# Mutating a minibinder against a DinB-like domain

A tyrosine stood out in this site on a DinB-like domain-containing protein, offering both an aromatic ring to pack against and a hydroxyl for hydrogen bonding. The starting design, a 70-residue minibinder, laid its first helix across it. Nobody measured binding here: every structure and outcome came from a model that predicts structures.

Target sequence: MQHKIEFIQTGFIELVSSLNATKTGNWGKMNAQQMVEHIADFFKVSTGKIVFALTTPVEHLPKYKEFLLSDKAFKENTKAPVLPEEPLATRNSSMQNAIEELRNEINEFSSYFEENKLKTTLHPAFGELNFDEWVLLHYKHLQHHAKQFGLI

Starting binder: DEDKEFLKMMAKDFVRGLRREVKKEVGDRAKDLVEKLLEEVLKDPEKAAQKSMFQMRPVLEKIIEEVRKQ

Folding the sequences together gives this model.
């Protein structure tokens, strides 16, 4: 757990800090700045800034939790069409500003759960997640994108 | 295998949720187009599952955008 927390809080930012904004990944259509902004948006879900209704039937949630608690990684997707196919346009004027946004969202994630240990935030697929569960999900997500851009 | 069946279940759950959210935003407008777009989401269940985990908003917004062009 502490290793995953350290990767989320500092390790990932260090890895992406060397990327040129326009670098493309080994798969998918995002460039590096789009990827960083995508991750920042996902942290906003964990702090409740972005809210989606639960899409998963309650009876399926245990299976989702089983996946979350496993060591399984997301597979690379090198051949399948994607809908939507186009990445969202960037919102920051530079890669450095995008990284600073991500750093701020990561810091808010840590603060959000520090004061309220019993707190959960709704994920539309996984249901209500506590801090440890969000750390597992963020870790899987960041590992996926670090691999996507050749950083690990 | 079991992993593929789980990802298919996630993809179907995602599509059901997308259909509900689209209906909340645009009612039954362009229902045939909406179902066509949802079928495209299911063509790659593994990608749909990843989208349901991390990128639901872009998918939802794209579908609503296409409906509003009608």
């Amino acid at each position: 757990m502490q290793h995953k927390i350290e990767f989320i809080q500092t390790g990932f930012i260090e890895l992406v800090s060397s990327l040129n904004a326009t670098k493309t990944g080994n798969w998918g259509k995002m460039n590096a700045q789009q990827m960083v902004e995508h991750i920042a948006d996902f942290f906003k879900v964990s702090t409740g800034k972005i809210v989606f209704a639960l899409t998963t039937p309650v009876e399926h949630l245990p299976k989702y939790k089983e996946f979350l608690l496993s060591d399984k990684a997301f597979k690379e997707n090198t051949k399948a069409p994607v809908l939507p196919e186009e990445p969202l346009a960037t919102r920051n004027s530079s890669m450095q500003n995008a990284i600073e946004e991500l750093r701020n969202e990561i810091n808010e994630f840590s603060s959000y759960f520090e004061e309220n240990k019993l707190k959960t935030t709704l994920h539309p697929a996984f249901g209500e997640l506590n801090f440890d569960e969000w750390v597992l999900l963020h870790y899987k997500h960041l590992q996926h994108h670090a691999k996507q851009f050749g950083l690990i | 295998d079991e992993d593929k069946e789980f990802l298919k279940m996630m993809a179907k759950d995602f599509v059901r949720g997308l259909r509900r959210e689209v209906k909340k935003e645009v009612g039954d407008r362009a229902k045939d187009l909406v179902e066509k777009l949802l079928e495209e989401v299911l063509k790659d269940p593994e990608k749909a599952a990843q989208k349901s985990m991390f990128q639901m908003r872009p998918v939802l917004e794209k579908i609503i955008e296409e409906v509003r062009k009608q």

The tyrosine was target Y64, surrounded by binder F6, M9, M10 and D13. On binder helix 3, M53 and F54 reached a largely aromatic patch including target F74, F126 and H141, while helix 4 lay against target F52, P84 and L88. Each design was made from the current lead, the best binder up to that point.

## Design 1: S52T and R57K

Binder S52, on helix 3, only grazed target H123 and A125, while R57, on helix 4, rested against target I50 and F52. Predicted binding strength for the S52T and R57K variant seemed lower than for the starting binder, which remained the lead.

T52 made the same faint contacts as serine, and K57 kept target F52 but lost I50. Lysine may pack less well than arginine's flat guanidinium group, although the two mutations were not separated.

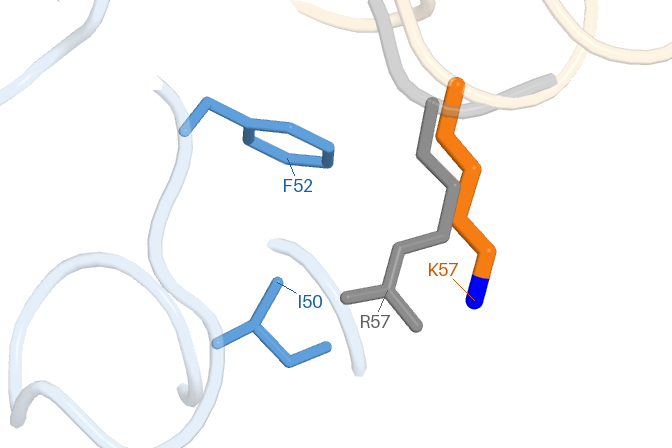
R57K beside target I50 and F52, with the old side chain in gray, the new one in orange and target residues in blue. Dashes in these pictures mark polar contacts in a single prediction; some don't hold up in repeat predictions, and the text doesn't count them.

## Design 2: V59R

Binder V59, on helix 4, sat against target P84. Carrying V59R, the modelled complex appeared less stable than the current lead, and the mutation was dropped.

The arginine found no lasting partner, and the binder adopted a different pose. A long, charged side chain probably suited this spot less well than a compact, nonpolar one.

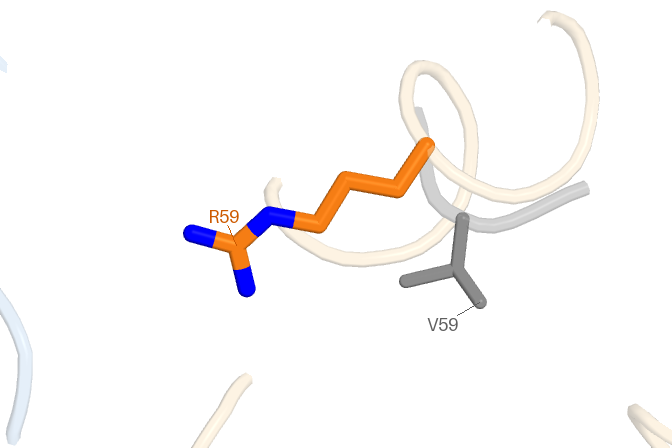
V59R, with the old binder laid onto the new pose and no target residue near enough to draw.

## Design 3: E21M

On binder helix 1, E21 lay just within reach of target A53. Predicted affinity following E21M turned out lower, so the glutamate stayed.

Methionine packed against target A53 and T55, but the binder docked differently. That local gain may have come at the expense of the fit elsewhere.

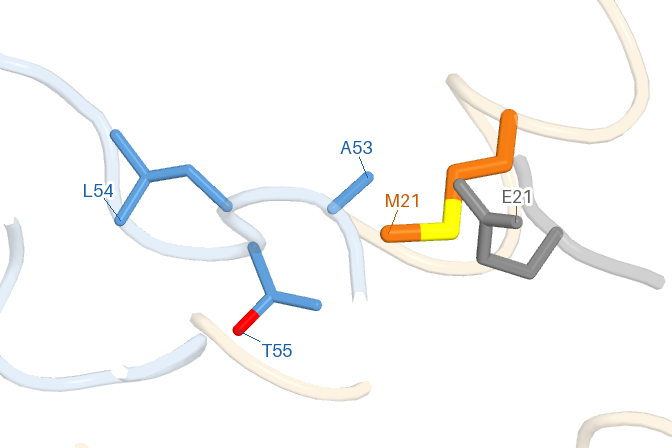
E21M with target A53, L54 and T55.

## Design 4: Q55D

Binder Q55, in the loop between helices 3 and 4, leaned on target H38. Computed binding strength for the Q55D variant seemed higher than for the starting binder, and it became the current lead.

Aspartate formed a hydrogen bond to H38. A short carboxylate is a good acceptor for a histidine NH, which plausibly outweighed the loss of contacts from binder D44 to target A80 and from binder Q50 to target K75.

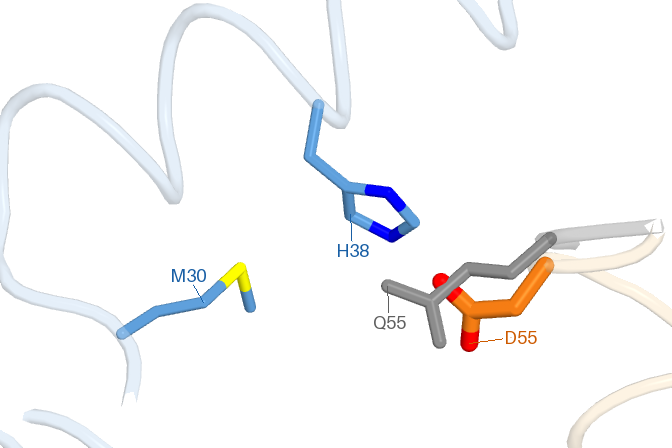
Q55D with target M30 and H38.

## Design 5: L37Q and S52E

Binder L37, on helix 2, packed against target L83, and S52 skimmed target H123 and A125. With L37Q and S52E, the predicted complex appeared far less stable than the current lead, and neither was kept.

The binder could not be placed reliably, so there were no new contacts to interpret. Losing a hydrophobic side chain or forcing a charge into the interface could each have been responsible.

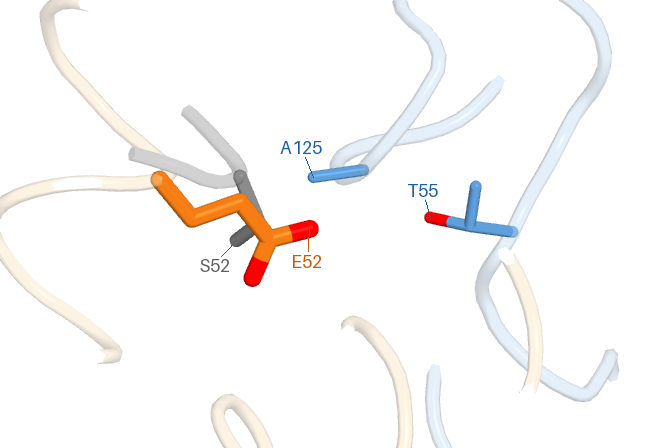
S52E with target T55 and A125.

## Design 6: M9K

Binder M9, on helix 1, lay across target H60, K63 and Y64. Predicted affinity following M9K turned out essentially unchanged, and the lead kept its methionine.

Lysine held on to H60 alone. Elsewhere, binder L7 gained target F67 and binder P58 lost target L88. The methionine's broader packing therefore looked dispensable, or at least easily compensated.

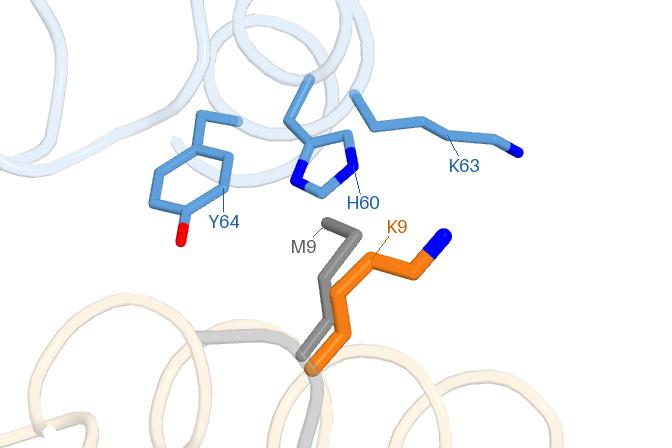
M9K with target H60, K63 and Y64.

## Design 7: V41E

On binder helix 2, V41 made hydrophobic contact with target V82 and L83. Modelled binding strength for the V41E variant seemed higher than for the current lead, so it was carried forward with Q55D.

The local contacts did not explain this, since the glutamate sat near the like charge of target E85. The benefit may have been indirect: binder Q50 regained its hydrogen bond to the target K75 backbone, and binder R57 reached target D41 and L88, although some other packing was lost.

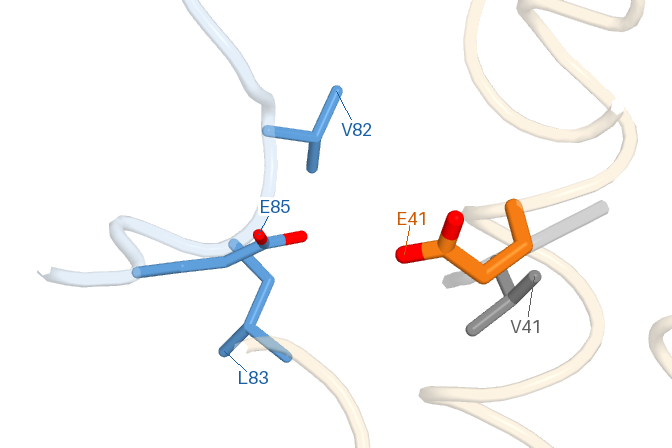
V41E with target V82, L83 and E85.

## Design 8: D3Y and R20Q

Both positions lay on binder helix 1, where D3 formed a salt bridge with target K72 and R20 donated a hydrogen bond to the target L54 backbone. Carrying D3Y and R20Q, the computed complex appeared about as stable as the current lead, which was retained.

Y3 packed against target F67 and K72 without the salt bridge, and Q20 made no persistent contact. Either both mutations mattered little, or the new packing offset the lost polar bonds.

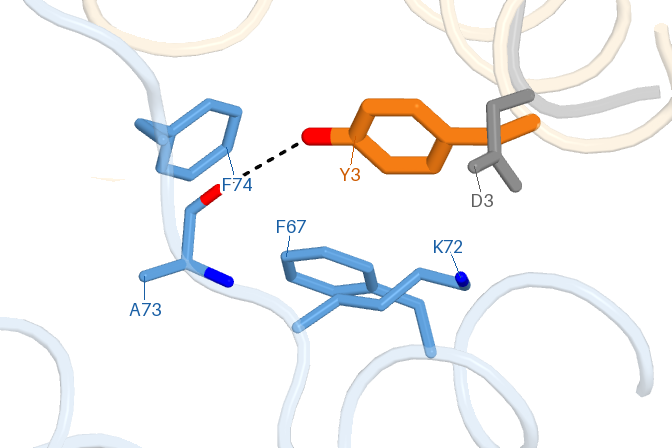
D3Y with target F67, K72, A73 and F74.

## Design 9: M53W

Binder M53, on helix 3, nestled among target F67, F74 and F126, with its backbone hydrogen-bonded to target H123. Predicted affinity following M53W turned out far lower, and the mutation was discarded.

Tryptophan left those phenylalanines for other target residues, including F42, F52, P81 and V82, and the pose shifted. The rigid indole probably could not fit where flexible methionine had.

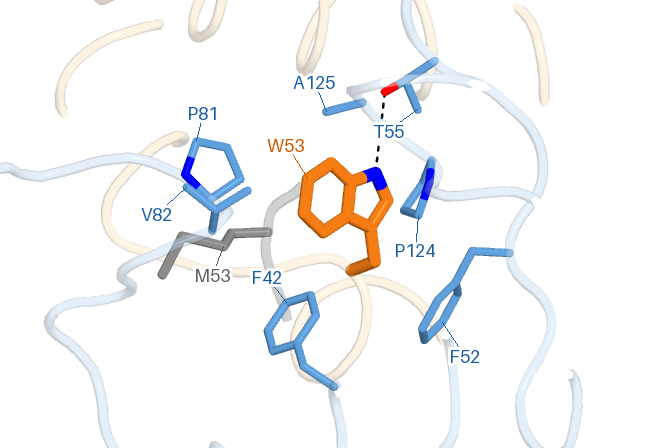
M53W with target F42, F52, T55, P81, V82, P124 and A125, the old binder laid onto the new pose.

## Design 10: K62I

Binder K62, on helix 4, ran alongside target L83 and P84. Expected binding strength for the K62I variant seemed lower than for the current lead, so lysine stayed.

Isoleucine merely brushed target P84, E85 and E86. Lysine's long methylene chain is itself a packing surface, and the shorter, branched replacement apparently lacked its reach.

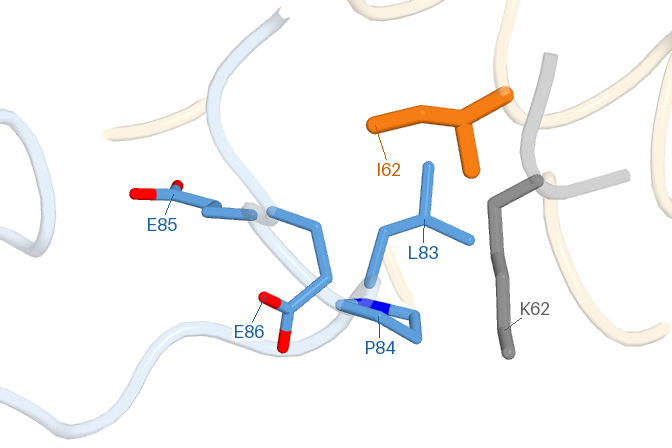
K62I with target L83, P84, E85 and E86.

## Design 11: R20D and K47R

Binder R20 bonded to the target L54 backbone, and K47, on helix 3, touched target N77. With R20D and K47R, the modelled complex appeared less stable than the current lead, and both were dropped.

R47 gained a salt bridge to target E85, while D20 had no stable partner. Aspartate cannot replace arginine as a hydrogen bond donor, but design 8 had lost that bond without net harm, so the cause remained uncertain.

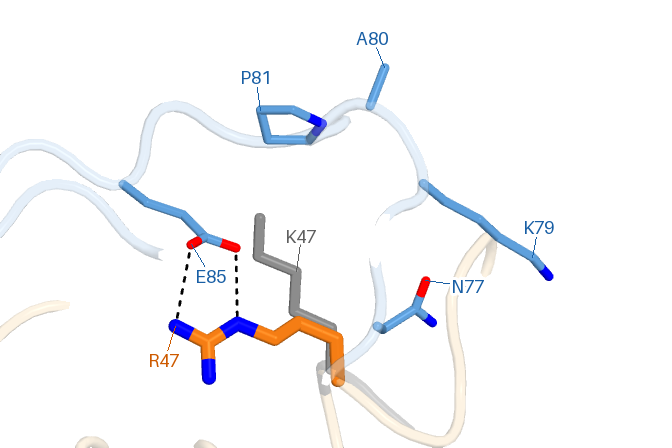
K47R with target N77, K79, A80, P81 and E85.

## Design 12: L7Y and E66L

Binder L7, on helix 1, had no consistent target contact, and E66, on helix 4, scarcely reached target L83. Predicted affinity following L7Y and E66L turned out higher, and both joined Q55D and V41E in the lead.

Y7 packed against target K75, whereas L66 remained peripheral. Binder P58 and K62 gained packing on target E85, and binder D55 lost its packing on target H38. An aromatic ring against a lysine chain was an attractive explanation, but neither mutation was tested alone.

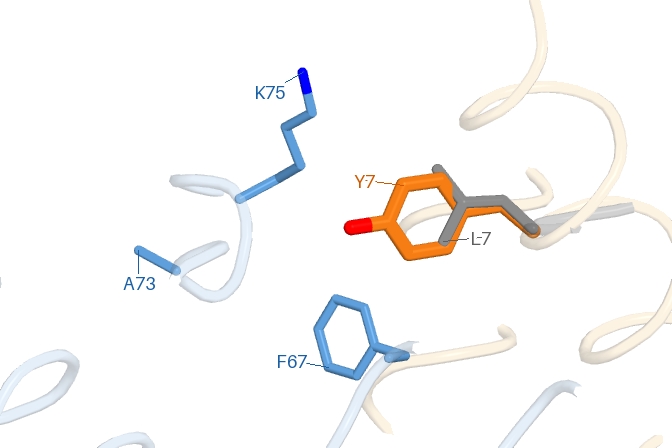
L7Y with target F67, A73 and K75.

## Design 13: K47V

In this lead, binder K47 rested on target P81. Computed binding strength for the K47V variant seemed lower, and the lead was unchanged.

Valine made only glancing contact with target N77, and the salt bridge from binder K51 to target E85 disappeared. Valine is short and a poor helix former, and either property could have loosened this part of helix 3.

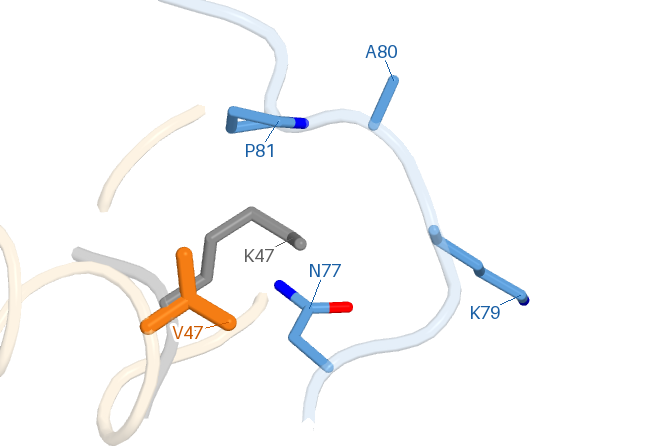
K47V with target N77, K79, A80 and P81.

## Design 14: M10W and V59K

Binder M10, on helix 1, packed against target Y64, while V59 now only skirted target L83 and E85. Carrying M10W and V59K, the predicted complex appeared far less stable than the current lead, and neither was adopted.

W10 kept Y64 and added target F74, A125 and F126, and K59 met target E85. However, binder M53 lost F126 and binder F54 lost F74. The tryptophan may have competed with them for the aromatic patch, though a positive charge at position 59 had already fared poorly alone.

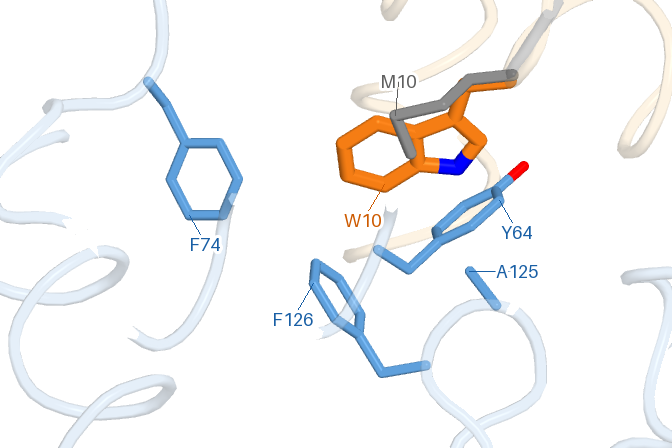
M10W with target Y64, F74, A125 and F126.

## Design 15: P58Q and K62W

On binder helix 4, P58 touched target E85 and L88, and K62 lay along target L83, P84 and E85. Modelled affinity following P58Q and K62W turned out lower, so the lead stood.

Q58 kept L88 and hydrogen-bonded to target H38, while W62 covered target L83, P84 and E86. These contacts did not account for the decline. Proline may have helped shape the start of the helix, or tryptophan may have fitted the target loop less well.

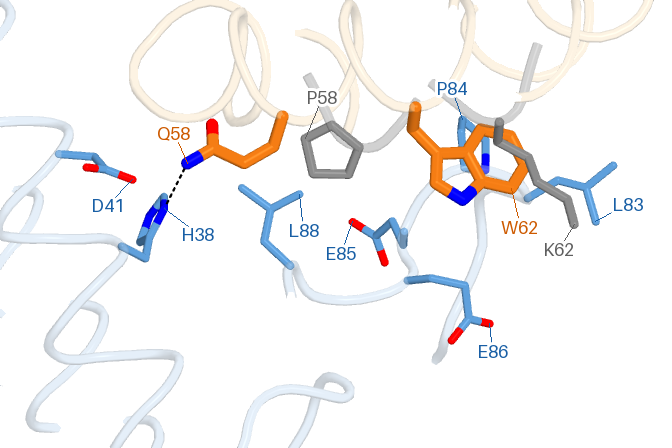
K62W and P58Q with target H38, D41, L83 to E86 and L88.

## Design 16: R20W

Binder R20 still held its hydrogen bond to the target L54 backbone. Predicted binding strength for the R20W variant seemed far lower than for the current lead, and arginine was kept.

Tryptophan made no sustained contact, and binder helix 4 lost packing on target P84 and L88. Since glutamine had been tolerated alongside D3Y, the indole's bulk probably mattered beyond the missing bond.

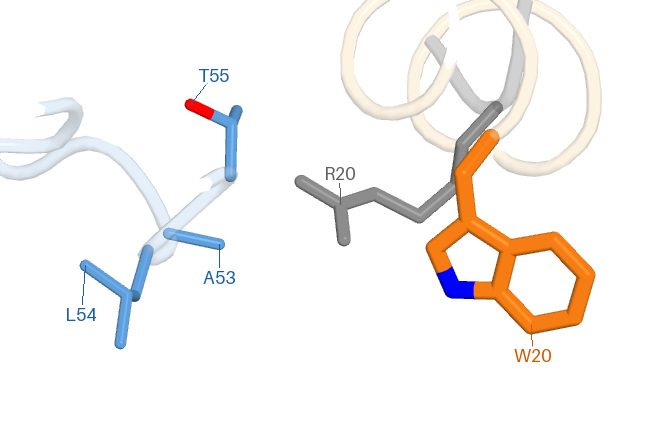
R20W with target A53, L54 and T55.

## Design 17: S52F and P58K

Binder S52 lightly touched target T55 and H123 to A125, and P58 sat against target E85 and L88. With S52F and P58K, the computed complex appeared less stable than the current lead, and both were set aside.

F52 packed against target T55, Y64, P124 and A125, and K58 kept L88 while hydrogen-bonding to target H38. Binder R20 and Q50 lost their bonds to the target backbone, suggesting that the larger side chains were accommodated at a cost elsewhere.

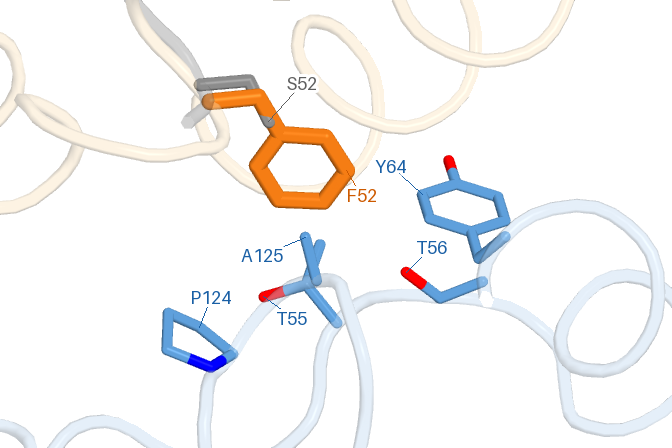
S52F with target T55, T56, Y64, P124 and A125.

## Design 18: Y7K and R57E

Binder Y7 leaned on target K75, while R57 formed a salt bridge with target D41 and packed against target F52 and L88. Predicted affinity following Y7K and R57E turned out far lower, and neither was retained.

K7 hardly reached K75, and the pose shifted, with E57 packing against target H38 and F42 and hydrogen-bonding to target H123 and H141. Each mutation set a like charge against a former partner, so repulsion at either position could have contributed.

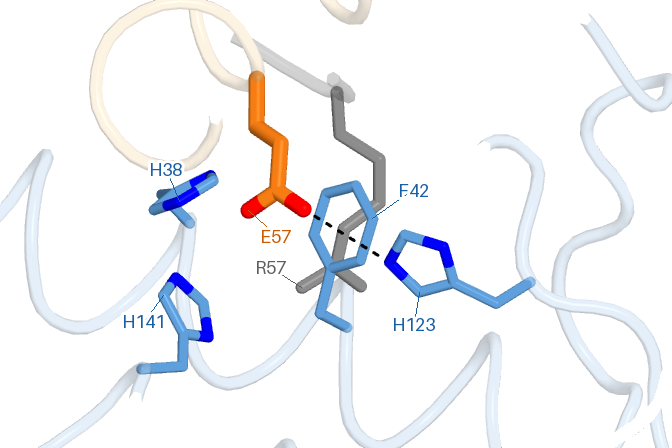
R57E with target H38, F42, H123 and H141, the old binder laid onto the new pose.

## What this target wants from a binder

The best binder was design 12, carrying L7Y, V41E, Q55D and E66L. It was predicted to bind far better than the start, with a confidently modelled interface.

Final binder: DEDKEFYKMMAKDFVRGLRREVKKEVGDRAKDLVEKLLEEELKDPEKAAQKSMFDMRPVLEKIIELVRKQ

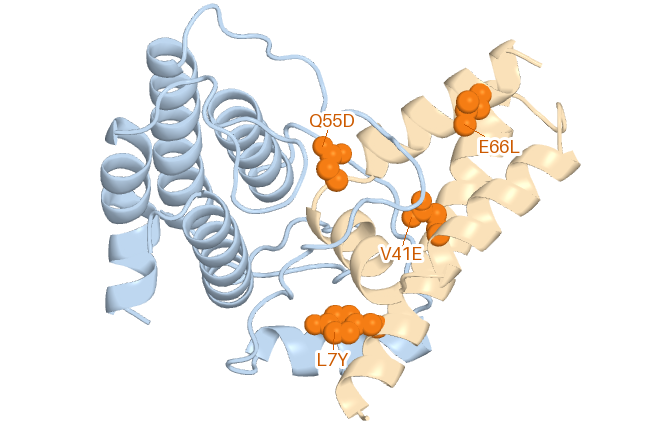
The whole final complex, with the target in pale blue, the binder in pale orange and the mutated side chains as orange spheres.

The predictions favored a hydrophobic center, with binder F6 and M10 against target Y64 and binder D13 hydrogen-bonding to it. Beside these, a flexible M53 and an aromatic F54 occupied the patch around target F74. Long, basic binder side chains suited the flanks: R57 at target D41 and F52, K47 and K62 along the target loop from P81 to E85, and, less strictly, R20 at the target L54 backbone.

Aspartate at binder position 55 and glutamate at 41 each helped as single mutations, while Y7 and L66 helped as a pair. The reasons were less secure, as the bond from D55 to target H38 was not among the final contacts and E41 still faced a like charge.

The predictions disfavored tryptophan at binder positions 20 and 53, short branched residues at 47 and 62, methionine at 21 and arginine at 59. Paired mutations also cautioned against enlarging binder M10 or S52 and replacing P58 or R57. Above all, they favored keeping the existing fit, since every design that moved the pose fared worse, whatever contacts it gained.